Interviewer: The target is a DUF2786 domain-containing protein from Treponema: MKDESATENLESVKRRVKKLLALSKSPCEAEAESAMRKANELMAAYKISQKEILDFISKSVKGTKRVSRWRTILANAVENVYATCHYRTPDGKVIFYGEELDVFMATEMYTYLCKTIDRMAKQNIRKNAKYKYRQSYRTGIADQLWRRMFHLGWNCSWRNPEELDAQKKAVQEFVNTMVKLETQPMKKKAENSTAYNRGRIDADGVSLARQMTGSGTRRIGDW

The starting minibinder is: SLLDKVADVTFEYQMNGGAKGSTPAQKASFIKKARKVLKEARKEGKKKFYDYVLRLLKRVLEN

In silico complex, binder last:
Amino acid sequence: MKDESATENLESVKRRVKKLLALSKSPCEAEAESAMRKANELMAAYKISQKEILDFISKSVKGTKRVSRWRTILANAVENVYATCHYRTPDGKVIFYGEELDVFMATEMYTYLCKTIDRMAKQNIRKNAKYKYRQSYRTGIADQLWRRMFHLGWNCSWRNPEELDAQKKAVQEFVNTMVKLETQPMKKKAENSTAYNRGRIDADGVSLARQMTGSGTRRIGDW
Amino acid sequence: SLLDKVADVTFEYQMNGGAKGSTPAQKASFIKKARKVLKEARKEGKKKFYDYVLRLLKRVLEN
């Protein structure tokens, strides 16, 4: 029953708890402790479990009917920076799961990088290049971007490693309860080493200036 | 660099399909390589770095 004048709507209280938990990450120790204490008091008063305040969403991105190695590498690469999980549906969509801002930024980055790789392949590969060359070039780009994003995510995660670890674990548990995931390993394929290495070199020119900061107040997938 | 070795081990495990897609042999290979990386991290003497590498590699193994 929620018609009492002194009783807040449960969703409003949950929003207040989420704001307080965000404030508990403040570098000001007194502010952080006060916010955490208030959040715990509200959760206790309204019998809110921590799982109830997790606000995860999903967003789909157009994929291909066939899983390509380089697209899979890119989907994993964005997860190096953003606290999201992904999976592919049978109809070829890629779905990212996580908190709203993280999902928005992950999907925007993934889309941008896919388009960028397609553009680079059109510009930097002769039209008559063999299929193995073309795919090895794209794989080289994706591999290097995965590594660049791994380094970016590592540098960002040093500020709040325990929080980041807990956030990623919570997202994975959420996904596991939503769907039964079946991971299909990528088959090892021989690469054209010249094309692969050119792709890795060319990838260093790709802008990741659509900045990703760690979890927090400023998350920009700008353009 | 040591971070590059962490990245290499992580990447290989992900491409095998992670926790659900890796065979027992592939999981054993990851664990062996992860232990080697952790020994190197311990030799560098920075406890915070070691703890974070351990945390990361445990998360990779489980997902």

Designer: All structures and binding effects here are computed, not measured, and may be mistaken.

Interviewer: Binder K48, in helix 3, rests against target W158. What does K48→I do to the predicted strength of the complex?

Designer: Nothing notable, so the starting design remains the template. The binder shifts and I48 meets target W154, while binder D51 and R59 approach like charges on target E162 and K169. Repulsion may offset any hydrophobic gain.

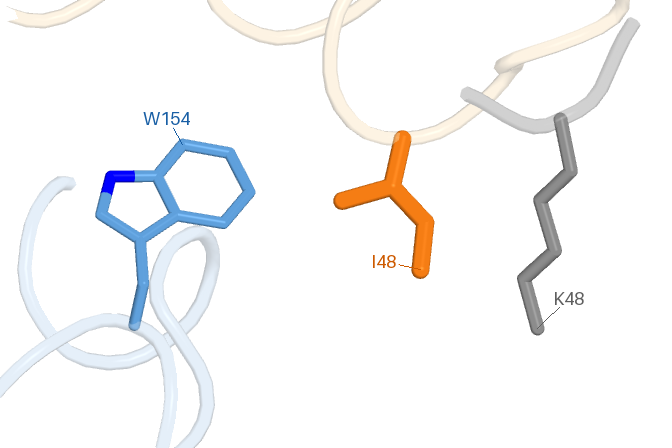
K48→I beside target W154, with the old side chain gray, the new one orange and the target blue. Each close-up shows one of several predicted models, with close polar atoms joined by dashes; a bond that most other predictions lack is treated as absent in the text.

Interviewer: Binder A7, in helix 1, sits against target W146 and F150. Is A7→K a predicted gain, a loss or neutral for binding?

Designer: A large loss. No reliable binding arrangement emerges, probably because a long, charged lysine cannot fit against those aromatic rings.

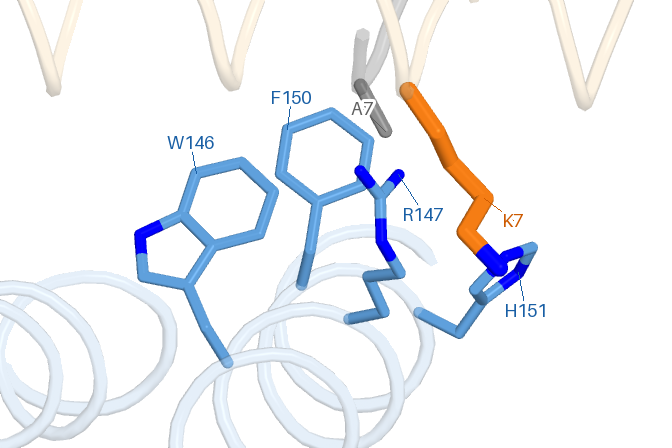
A7→K laid onto the earlier pose, with target W146, R147, F150 and H151.

Interviewer: Binder L56, in helix 3, also touches target F150. Where does L56→I land relative to the template?

Designer: Far below it in predicted binding, with the binder's placement uncertain. Isoleucine branches closer to the backbone, which may disturb the helix or its packing.

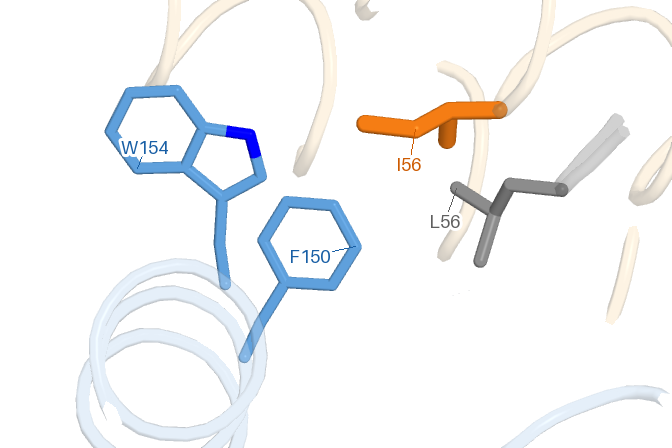
L56→I with target F150 and W154.

Interviewer: Back at binder A7, against target W146 and F150, does A7→V make a better or a worse binder?

Designer: A much worse one, as modelled. Valine keeps both neighbours and adds target R147, but the binder moves, bringing its K48 against target W154 and P161. Since lysine also fares badly, this spot seems to have room only for a very small side chain.

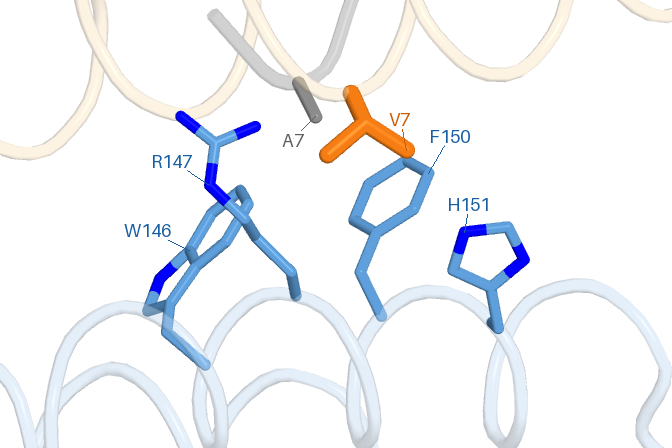
A7→V with target W146, R147, F150 and H151.

Interviewer: Binder V53, in helix 3, contacts target W154. How does V53→F affect the strength of the complex?

Designer: It is predicted to weaken it. F53 finds no lasting target contact, and the pose shifts, putting binder Y52 against target D165 and binder D51 near the similarly charged target E162. The ring may be too bulky for valine's space.

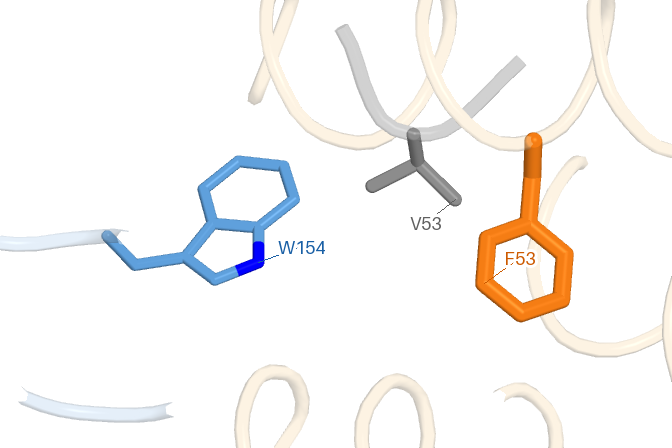
V53→F with target W154.

Interviewer: Take binder L56 again, next to target F150. Would you label L56→M a gain, a loss or neutral?

Designer: A large predicted loss, leaving no dependable pose. Neither flexible methionine nor branched isoleucine replaces leucine, suggesting that shape matters here beyond hydrophobicity.

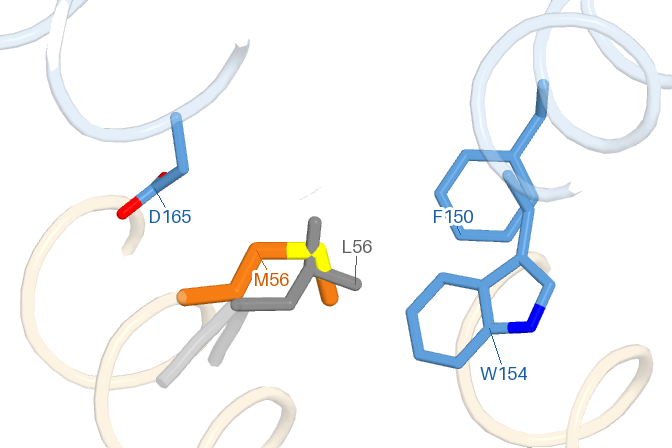
L56→M with target F150, W154 and D165.

Interviewer: Binder R55, in helix 3, forms salt bridges with target E162 and D165. How does R55→P compare with the template?

Designer: Its predicted binding falls far below, and it cannot be placed with confidence. Proline removes the positive charge and tends to break helices, and either could be responsible.

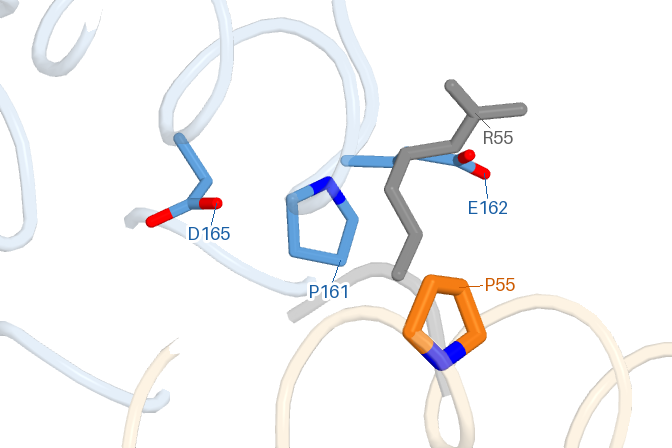
R55→P with target P161, E162 and D165.

Interviewer: Binder S29, in helix 2, has no consistent contact with the target. Is S29→D better or worse?

Designer: Far worse in the prediction, with no convincing bound arrangement. The contacts don't explain this, though aspartate might destabilize the binder's own helix.

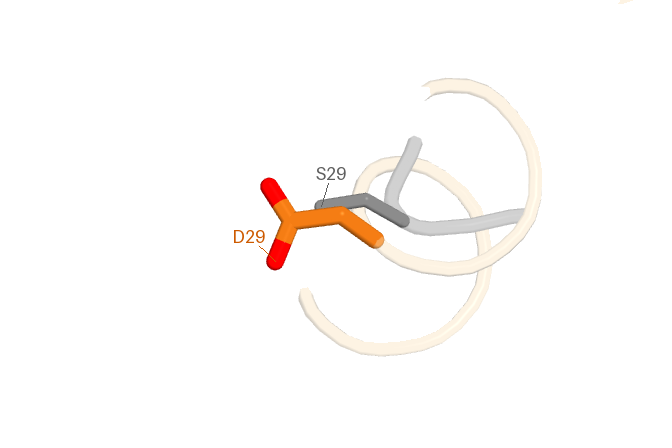
S29→D, with no target residue close enough to draw.

Interviewer: Return to binder K48, which leans on target W158. What does K48→E do to the complex?

Designer: It is predicted to strengthen it, and this variant becomes the template. E48 only grazes target W154, but in the shifted pose binder Q14 gains a hydrogen bond to target N80, although binder R59 nears the positive target K169. Isoleucine also removes the lysine without helping, so the benefit may come from glutamate's charge or this particular repositioning.

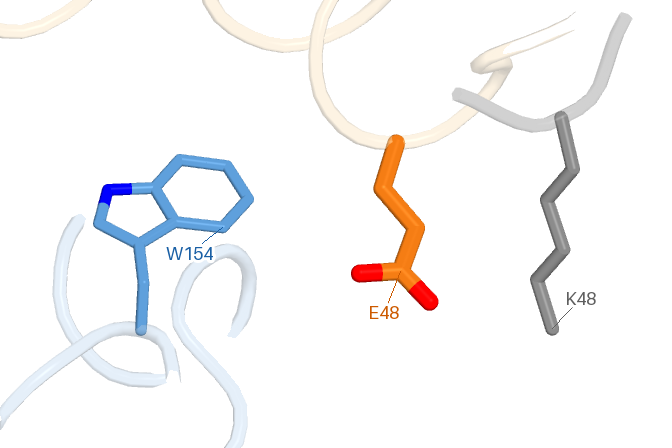
K48→E with target W154, the old binder laid onto the new pose.

Interviewer: Binder M15, in helix 1, now lies against target R69, I73 and M186. Is M15→Q a gain, a loss or neutral?

Designer: A loss in predicted binding. Glutamine merely brushes target R69, I73 and N76, and binder Q14 loses its bond to target N80. This patch probably prefers methionine's nonpolar chain to a polar amide.

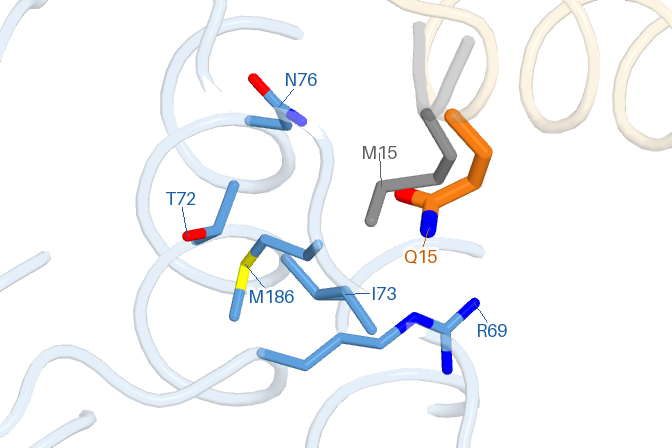
M15→Q with target R69, T72, I73, N76 and M186.

Interviewer: Binder K20 sits in a loop without a regular target partner. Where does K20→R land?

Designer: Above the template in predicted binding, so it is carried forward with K48→E. Arginine makes glancing contact with target N176. Its broader charged tip may help, but so faint a contact is a weak explanation.

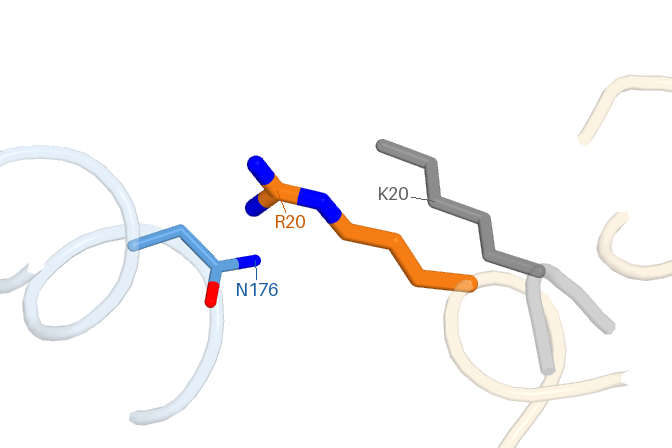
K20→R with target N176.

Interviewer: Binder D8, in helix 1, makes a salt bridge with target R147. Does D8→I improve or worsen the binder?

Designer: It greatly worsens predicted binding. The binder adopts a different pose, with I8 against target Q211. Losing the charge pair probably removes an anchor for helix 1.

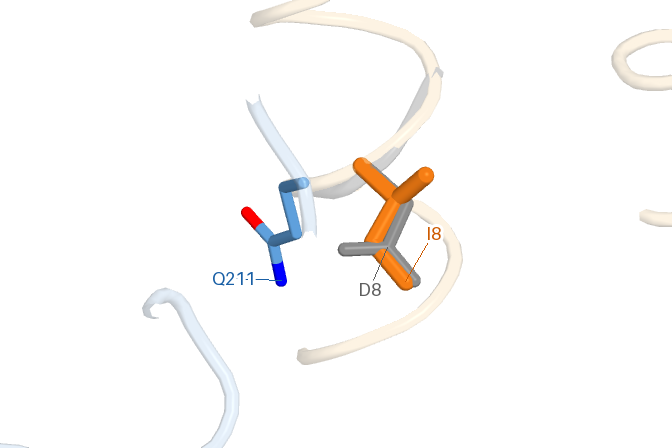
D8→I with target Q211, the old binder laid onto the new pose.

Interviewer: One turn away, binder D4 has a salt bridge and a backbone hydrogen bond with target R147, plus a hydrogen bond to target H151. What does D4→E do to binding strength?

Designer: It is predicted to weaken it sharply. The pose shifts, E4 lies against target F104, and binder M15 loses target R69. The charge is unchanged, so the original bonds likely depend on aspartate's shorter reach.

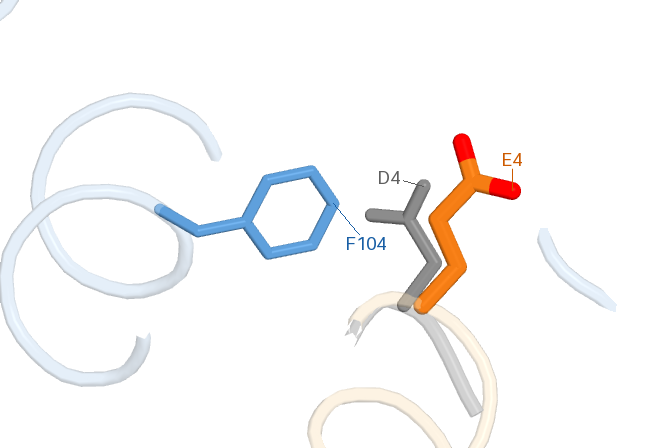
D4→E with target F104, the old binder laid onto the new pose.

Interviewer: Binder L54, in helix 3, makes no sustained target contact. How would you label L54→M?

Designer: A predicted gain, and it joins the template. Methionine has no stable target partner either, so the contacts offer no explanation. Better packing within the binder is one possibility.

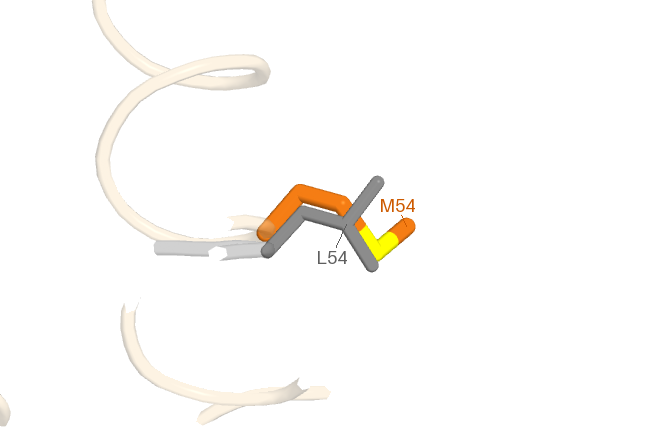
L54→M, with no target residue near enough to show.

Interviewer: Consider binder D8 again, paired with target R147. Where does D8→F stand against the template?

Designer: Far below it, by prediction. The binder sits differently, and F8 has no persistent hold on the target. Both hydrophobic substitutions here change the pose, supporting the idea that the salt bridge orients the binder.

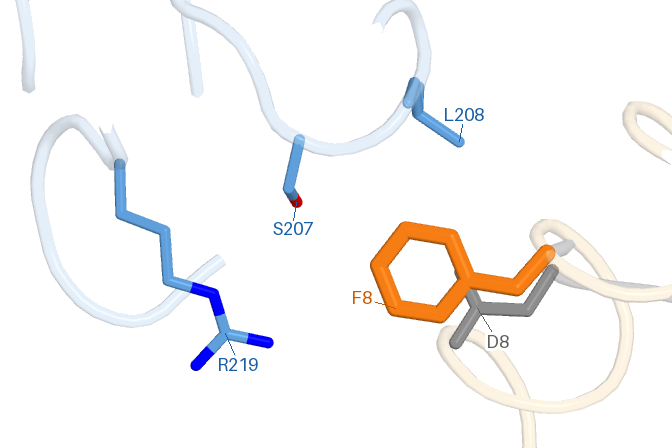
D8→F with target S207, L208 and R219, the old binder laid onto the new pose.

Interviewer: Binder L3, in helix 1, touches target F150, H151 and W154. Does L3→V make a better or a worse binder?

Designer: Neither; predicted binding stays comparable, and the template keeps leucine. Valine retains only target H151, and binder E48 loses target W154, so those lost contacts appear dispensable.

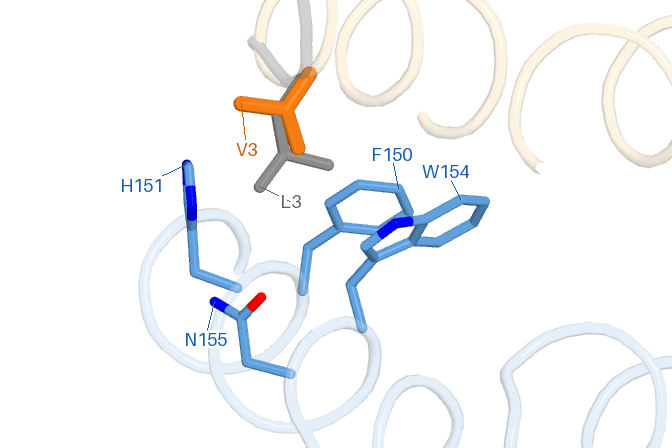
L3→V with target F150, H151, W154 and N155.

Interviewer: Which design comes out best overall?

Designer: The one carrying K20→R/K48→E/L54→M, which has a confidently modelled interface and is predicted to bind far better than the start: SLLDKVADVTFEYQMNGGARGSTPAQKASFIKKARKVLKEARKEGKKEFYDYVMRLLKRVLEN

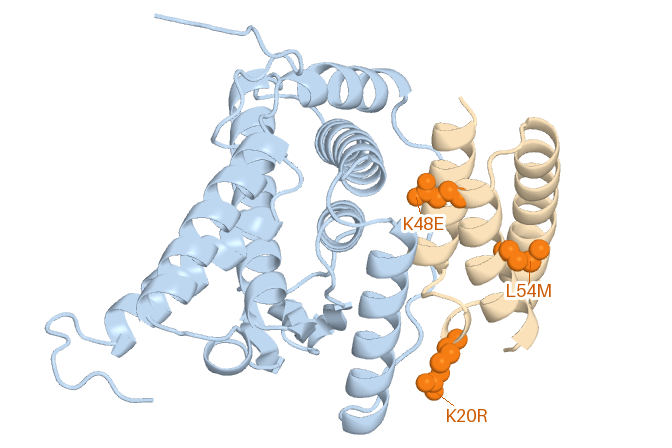
The final complex, with the target pale blue, the binder pale orange and the K20→R/K48→E/L54→M side chains as orange spheres.

Interviewer: What does this target want from a binder?

Designer: The predictions favor a closely fitted helix 1. That means short acidic side chains at binder D4 and D8 for target R147, a tiny A7 against target W146 and F150, and nonpolar M15 for the patch around target I73. Binder V6, T10 and F11 also cover the aromatic surface, and binder Q14 hydrogen-bonds to target N80 and W146, though no variant tests those positions.

On helix 3, binder F49 and Y52 meet target W154, while positive binder R55 and R59 pair with the acidic patch around target D165. The predictions also favor keeping the binder's S29, V53 and L56 and adopting R20, E48 and M54, although these touch the target little or not at all in the final complex.

They argue against bulk at binder positions 7 and 53, hydrophobic residues at 8, a polar amide at 15 and proline at 55. Even conservative substitutions deserve caution: L3→V is tolerated, but D4→E and L56→I carry large predicted costs.